# Side-chain chemistry at a nanobody interface with a DUF1971 protein

The site on this bacterial DUF1971 domain-containing protein posed a mixed chemical problem. Its strands and loops presented nonpolar side chains, backbone groups and charges of both signs close together, so a binder had to cover greasy surface while accommodating polar neighbours.

Target sequence: MNFQNAQLPVGAERAGATPTMDETTIAPGILAKHMAPKGKCGLLVVEEGACQFVWEDDQAHPIDCDPEHPVVIFPERYHHVVITGPVKLRVEFYTLPVTLQGLDSKAPRPGEDFI

Starting nanobody (VHH): QVQLQESGGGLVQAGGSLRLSCAASGGTGSIVQMAWFRQAPGKAREFAAGISTRYDYTDYEDSVKGRFTISRDNAKNTMYLQMNSLKPEDTAVYYCAALTSASFWPSDEEEDFDYWGKGTQVTVSS

A model of the two together, with the target as the first chain:
Amino acid sequence: MNFQNAQLPVGAERAGATPTMDETTIAPGILAKHMAPKGKCGLLVVEEGACQFVWEDDQAHPIDCDPEHPVVIFPERYHHVVITGPVKLRVEFYTLPVTLQGLDSKAPRPGEDFI
Amino acid sequence: QVQLQESGGGLVQAGGSLRLSCAASGGTGSIVQMAWFRQAPGKAREFAAGISTRYDYTDYEDSVKGRFTISRDNAKNTMYLQMNSLKPEDTAVYYCAALTSASFWPSDEEEDFDYWGKGTQVTVSS
Repeated sequence: MNFQNAQLPVGAERAGATPTMDETTIAPGILAKHMAPKGKCGLLVVEEGACQFVWEDDQAHPIDCDPEHPVVIFPERYHHVVITGPVKLRVEFYTLPVTLQGLDSKAPRPGEDFI
Repeated sequence: QVQLQESGGGLVQAGGSLRLSCAASGGTGSIVQMAWFRQAPGKAREFAAGISTRYDYTDYEDSVKGRFTISRDNAKNTMYLQMNSLKPEDTAVYYCAALTSASFWPSDEEEDFDYWGKGTQVTVSS
């Protein structure tokens, strides 16, 4: 099991969420390579079951996601979600204040120091 | 092919209100996000507000938060921008834009939007 150890950036404001999706209704776009745009973060939340999250620049280390271990999706980094079995999940959308945009690429973040 | 038509622009005094409308027609079932961009004289066109057609999602540029409200009527394929407490710096051409790609993430980048209206002028006098 490889769980992310990270938190949403300080000052992130919730902008909305997807409805709950399952392995048959999941948005196709999150299963393909994509990225959160500049100034946007996400939280991948599993309500039931499990899935995996993959950073495209670190494909050898899939991140596990389950109801106790959500995944923070940082901006401007390509990723995709992998369906590994029955699951119910959602993505919560957050916006970052202008003063924090661009900081994630250089500044230490909670949990990003585990490497 | 998606077509977008803005309406509701005009001249208003500072502190006043306007409501913009953007009616979408043609292949509108492919629209996943609509947005308002604005272009002030001599400036680049910038994101003002966006709304998803798929999710519970709205987003606002910081200078308009609390004053502007974006909304949508799914049945009419029409997006609205309620603009309150208008300031002279809100003077701009306001453009309706639609994103039709299968992109998952909502966007505030001009280059991601596939269809554009012709714009409607908003002028706020001091």

Residues are numbered sequentially along each chain, without an antibody numbering scheme. All structures and outcomes were predicted by a model, and real binding may differ. Each mutant carried one or two swaps in the nanobody and was compared with the incumbent, the best design up to that point.

## Histidine in place of Tyr57

With histidine in place of Tyr57 in CDR2, the modelled interface deteriorated sharply. Both rings lay against the target's Ala15 and Phe93, so the contacts alone did not explain the loss. The smaller, more polar imidazole may have covered this nonpolar patch less well.

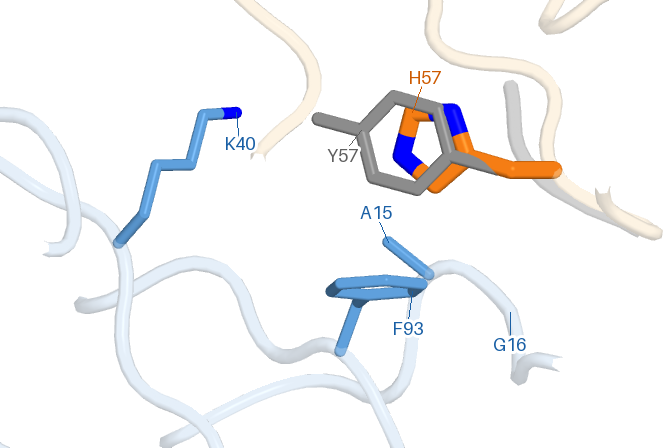
Histidine (orange) in place of Tyr57 (gray), with target residues Ala15, Gly16, Lys40 and Phe93 in blue. Each close-up shows one of several predicted models, with close polar atoms joined by dashes; some don't hold up in repeat predictions, and the text doesn't count them.

## Lysine in place of Phe104

Lysine in place of Phe104 in CDR3 was expected to give a much weaker binder. The phenyl ring had nestled among the target's Thr18, Ala27, Gly29, Ile30, His34, Val91 and Phe93, whereas lysine made no lasting contact. Burying a charge in this largely nonpolar pocket was probably too costly.

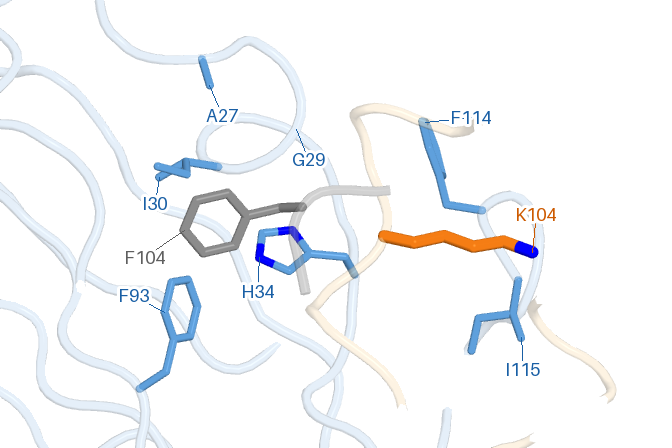
Lysine in place of Phe104, near target residues Ala27, Ile30, His34 and Phe93.

## Serine in place of Asp56, histidine in place of Tyr57

Serine in place of Asp56 and histidine in place of Tyr57 together made the modelled interface much worse. Asp56 had paired its backbone with that of the target's Ala17, and serine still hydrogen-bonded to the Ala17 backbone. Histidine retained the tyrosine's partners but had already been damaging alone, leaving serine's effect unresolved.

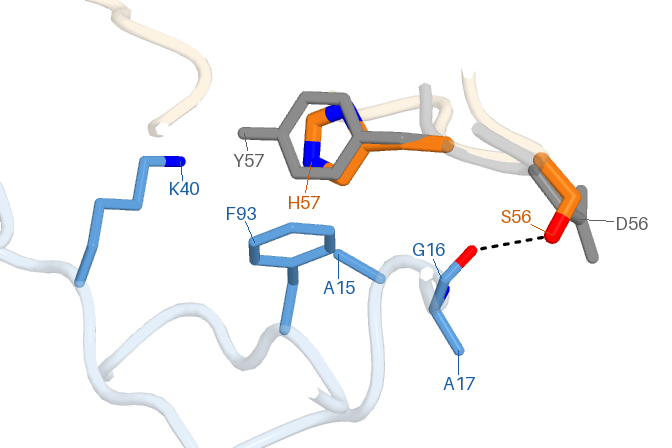
Serine in place of Asp56 and histidine in place of Tyr57, beside target residues Ala15, Ala17 and Phe93.

## Valine in place of Pro106

The mutant with valine in place of Pro106 was expected to be a far weaker binder. Proline had rested on the target's Phe93, but the mutant could not be placed reliably. Since valine is also nonpolar, proline's restraint on the CDR3 backbone may have been what mattered.

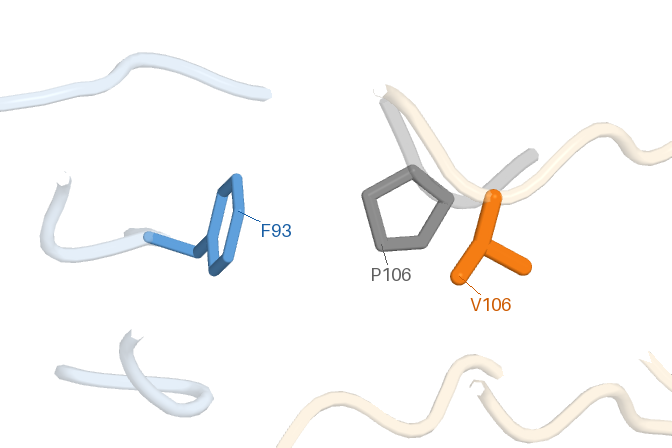
Valine in place of Pro106, beside the target's Phe93.

## Tryptophan in place of Asp108

The modelled interface deteriorated with tryptophan in place of Asp108 in CDR3. A salt bridge to the target's Lys40 disappeared, and the neutral indole found no steady partner. The nanobody's framework Lys65 also lost its bridge to the target's Glu13, and Phe104 its contact with the target's Gly29. Added bulk apparently could not replace charge pairing.

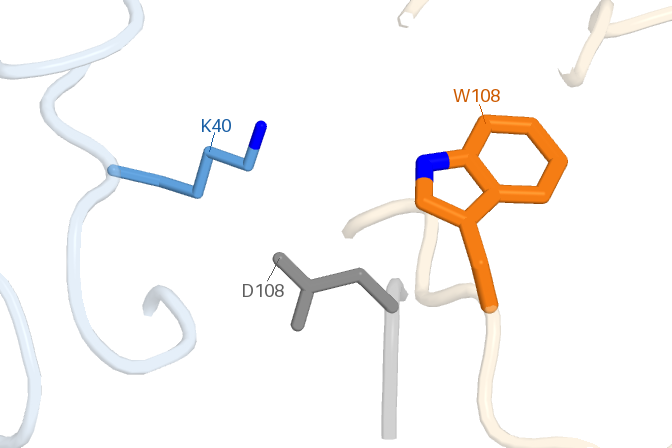
Tryptophan in place of Asp108, near the target's Lys40.

## Leucine in place of Tyr55 and Trp105

Leucine in place of both Tyr55 and Trp105 was expected to weaken binding greatly. In CDR2, Tyr55 had covered the target's Thr18 and Phe93. In CDR3, Trp105 had hydrogen-bonded to the target's His34 and spread across His34 to Pro37, Cys41, Gly42, Ile73, His79 and Phe93. The mutant had no dependable binding geometry, perhaps through lost aromatic surface, though this comparison could not separate the swaps.

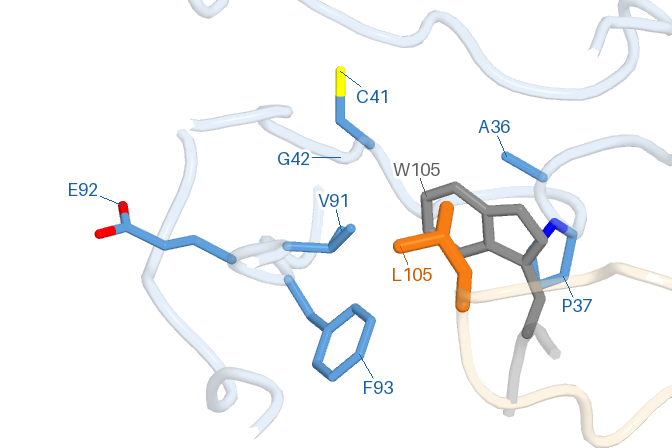
Leucine in place of Trp105, among target residues Ala36, Pro37, Cys41, Gly42 and Phe93.

## Isoleucine in place of Asp56

With isoleucine in place of Asp56, the modelled interface improved, and this mutant became the incumbent. The backbone hydrogen bond to the target's Ala17 persisted, while Phe104 lost contact with the target's Gly29. No new contact accounted for the gain, but β-branched isoleucine may have favored the extended backbone needed to pair with a target strand.

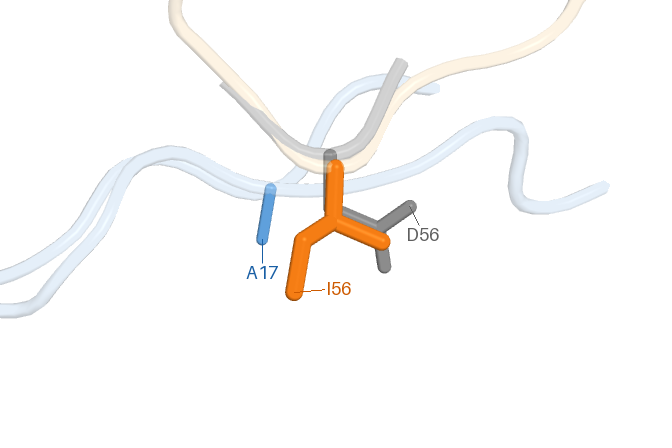
Isoleucine in place of Asp56, beside the target's Ala17.

## Leucine in place of Tyr57, valine in place of Phe104

Combining leucine in place of Tyr57 with valine in place of Phe104 gave what was expected to be a much weaker binder. Both original rings had leaned on the target's Phe93, and without them the model found no reliable arrangement. The smaller aliphatic groups may have left gaps, although neither swap was tested alone.

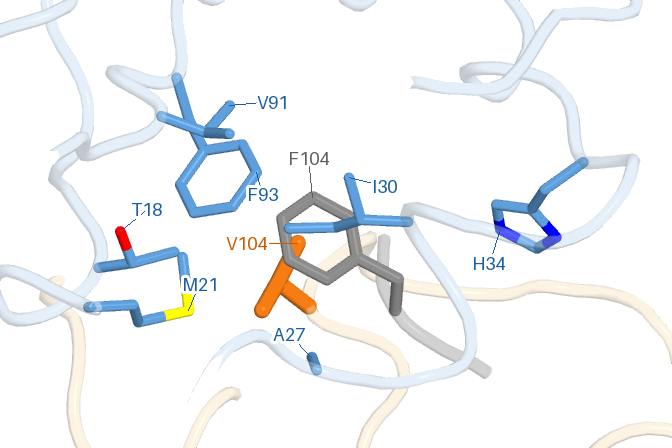
Valine in place of Phe104, among target residues Thr18, Ala27, Ile30, Val91 and Phe93.

## Glutamine in place of Trp105

The modelled interface deteriorated severely with glutamine in place of Trp105. The indole had spanned the target's surface from Pro37 to Ile73 and Phe93, but the mutant's position was uncertain. Glutamine can donate hydrogen bonds, yet probably lacked the necessary broad, nonpolar face.

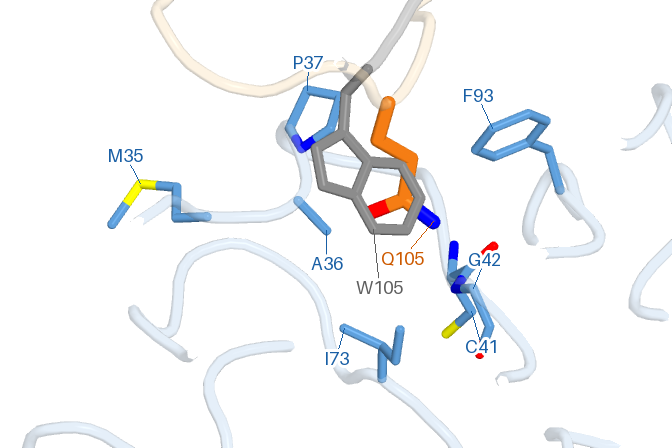
Glutamine in place of Trp105, near target residues Met35, Pro37, Ile73 and Phe93.

## Tyrosine in place of Phe104

Tyrosine in place of Phe104 was expected to make a far weaker binder. Although the swap added only a hydroxyl, no trustworthy complex emerged. The pocket lined by the target's Ala27, Ile30 and Val91 may have offered that group neither room nor a partner.

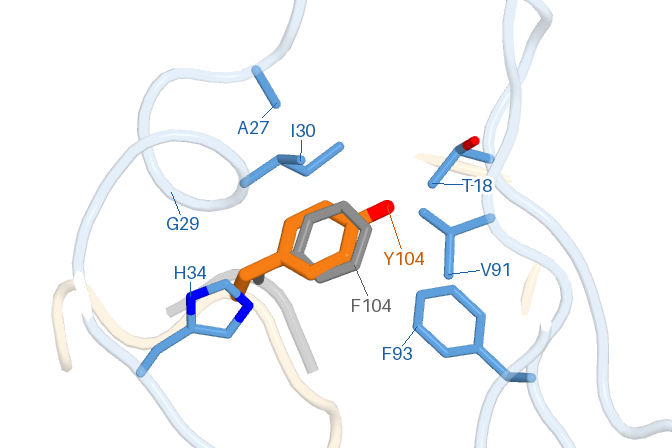
Tyrosine in place of Phe104, among target residues Ala27, Ile30, His34, Val91 and Phe93.

## Arginine in place of Asp59

Arginine in place of Asp59 in CDR2 caused a large deterioration of the modelled interface. Aspartate had formed a salt bridge with the target's Lys40, and the mutant could not be docked with confidence. Reversing the charge presumably turned attraction into repulsion.

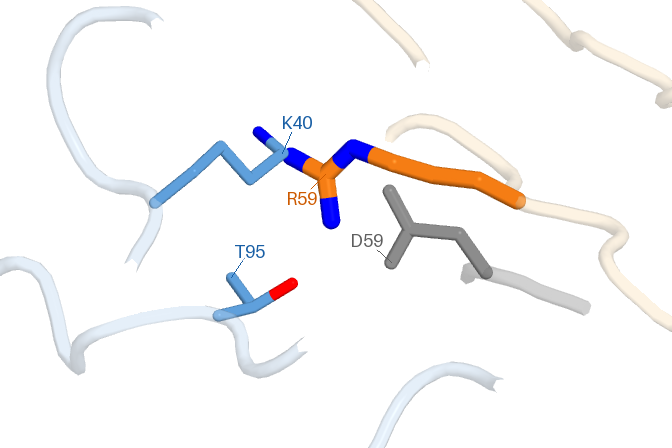
Arginine in place of Asp59, near target residues Lys40 and Thr95.

## Leucine in place of Phe104

A much weaker binder was expected with leucine in place of Phe104. The ring had reached from the target's Thr18 to Ile30 and Phe93, whereas the mutant's placement remained unresolved. Considered alongside lysine and tyrosine, leucine suggested that the pocket required both nonpolar character and the phenyl ring's shape.

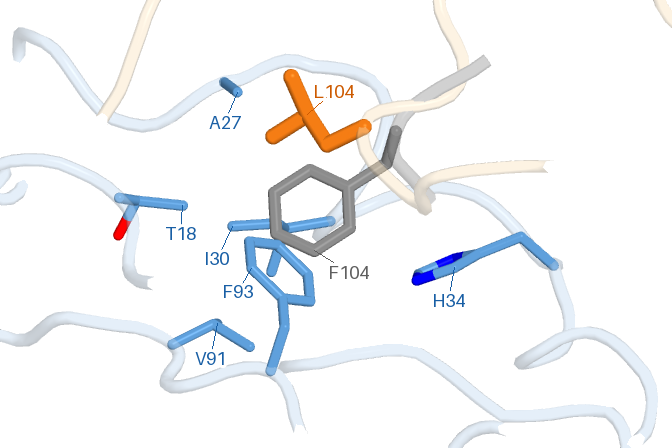
Leucine in place of Phe104, among target residues Thr18, Ile30, Val91 and Phe93.

## Leucine in place of Asp59

With leucine in place of Asp59, the modelled interface deteriorated greatly. Leucine touched the target's Lys40 but could not form the salt bridge, and Tyr57 lost contact with the target's Ala15. Together with the arginine result, this pointed to a need for negative charge.

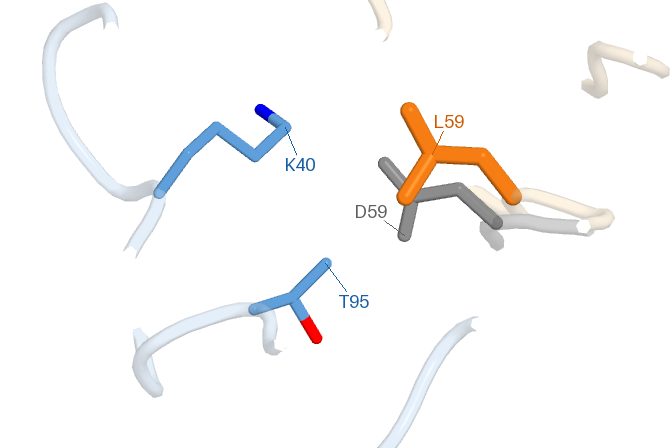
Leucine in place of Asp59, near target residues Lys40 and Thr95.

## Glutamate in place of Asp59

Glutamate in place of Asp59 was expected to give a stronger binder and joined Ile56 in the incumbent. It preserved the salt bridge to the target's Lys40 and added packing against Thr95. The extra methylene plausibly extended its reach without sacrificing the charge.

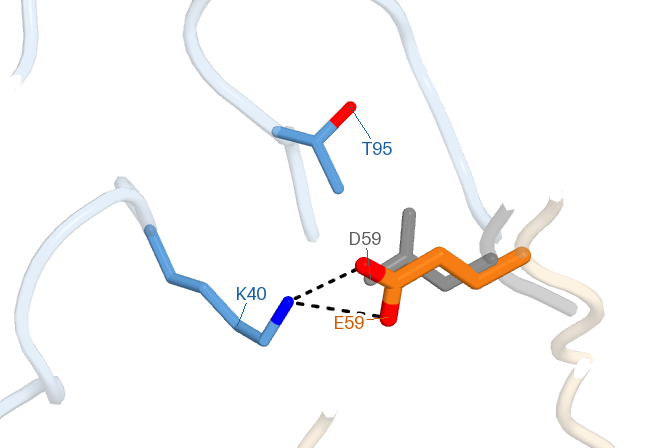
Glutamate in place of Asp59, near target residues Lys40 and Thr95.

## Threonine in place of Val32, arginine in place of Leu99

The modelled interface improved with threonine in place of Val32 in CDR1 and arginine in place of Leu99 in CDR3, and both were carried forward. Neither position touched the target consistently before or after, so contacts offered no explanation. An indirect effect on loop shape was possible, but neither swap could be credited individually.

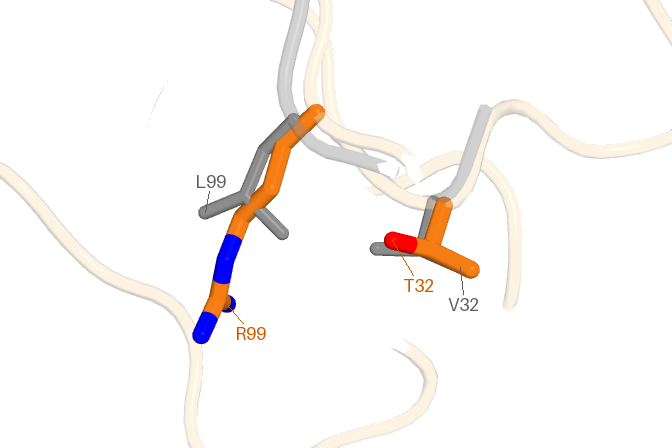
Threonine in place of Val32 and arginine in place of Leu99, with no target residue close enough to be drawn.

## Leucine in place of Tyr55

Leucine in place of Tyr55, this time alone, was expected to yield a far weaker binder. It still met the target's Thr18 and Phe93, but Glu59 lost contact with the target's Thr95, and the nanobody's Asp62 approached the like-charged target residue Glu13. Losing the ring may have shifted how the nanobody sat.

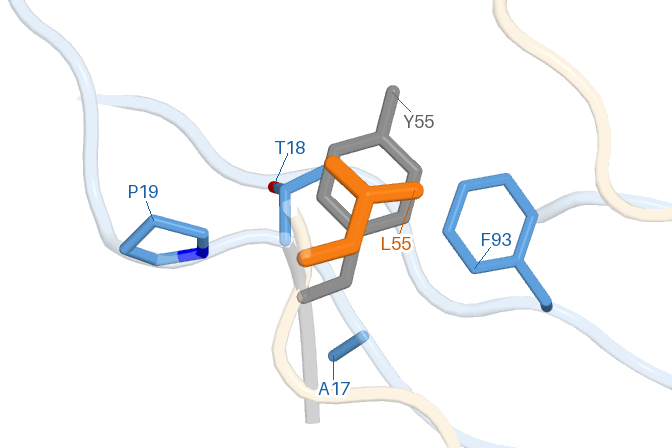
Leucine in place of Tyr55, near target residues Ala17, Thr18, Pro19 and Phe93.

## The final design

The best design combined Thr32, Ile56, Glu59 and Arg99. It was expected to be a much stronger binder than the starting nanobody, and its interface was predicted with confidence.

Final sequence: QVQLQESGGGLVQAGGSLRLSCAASGGTGSITQMAWFRQAPGKAREFAAGISTRYIYTEYEDSVKGRFTISRDNAKNTMYLQMNSLKPEDTAVYYCAARTSASFWPSDEEEDFDYWGKGTQVTVSS

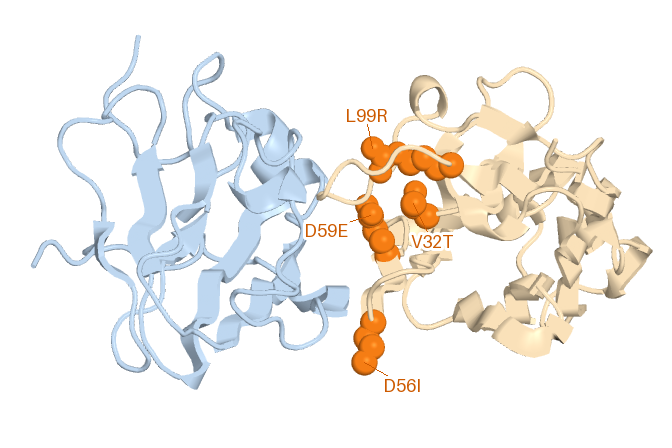
The final complex, with the target in pale blue, the nanobody in pale orange and the changed side chains as orange spheres.

## What the target wanted from a binder

The predictions favored a cluster of nanobody rings around the target's Phe93: tyrosines at 55 and 57, an unsubstituted phenyl at 104, a broad indole at 105 and proline at 106. Alongside these, the backbones of nanobody residues 56 and 58 paired with the target's Ala17 and Ala15, with isoleucine preferred over aspartate at 56.

The target's Lys40 was best met by acids at 59 and 108, with glutamate preferred at 59, while the nanobody's Lys65 complemented the target's Glu13. Thr32 and Arg99 were favored as a pair, for reasons that remained unclear.

The predictions argued against shrinking or removing the rings, adding a hydroxyl or positive charge at 104, and giving up either acid facing the target's Lys40.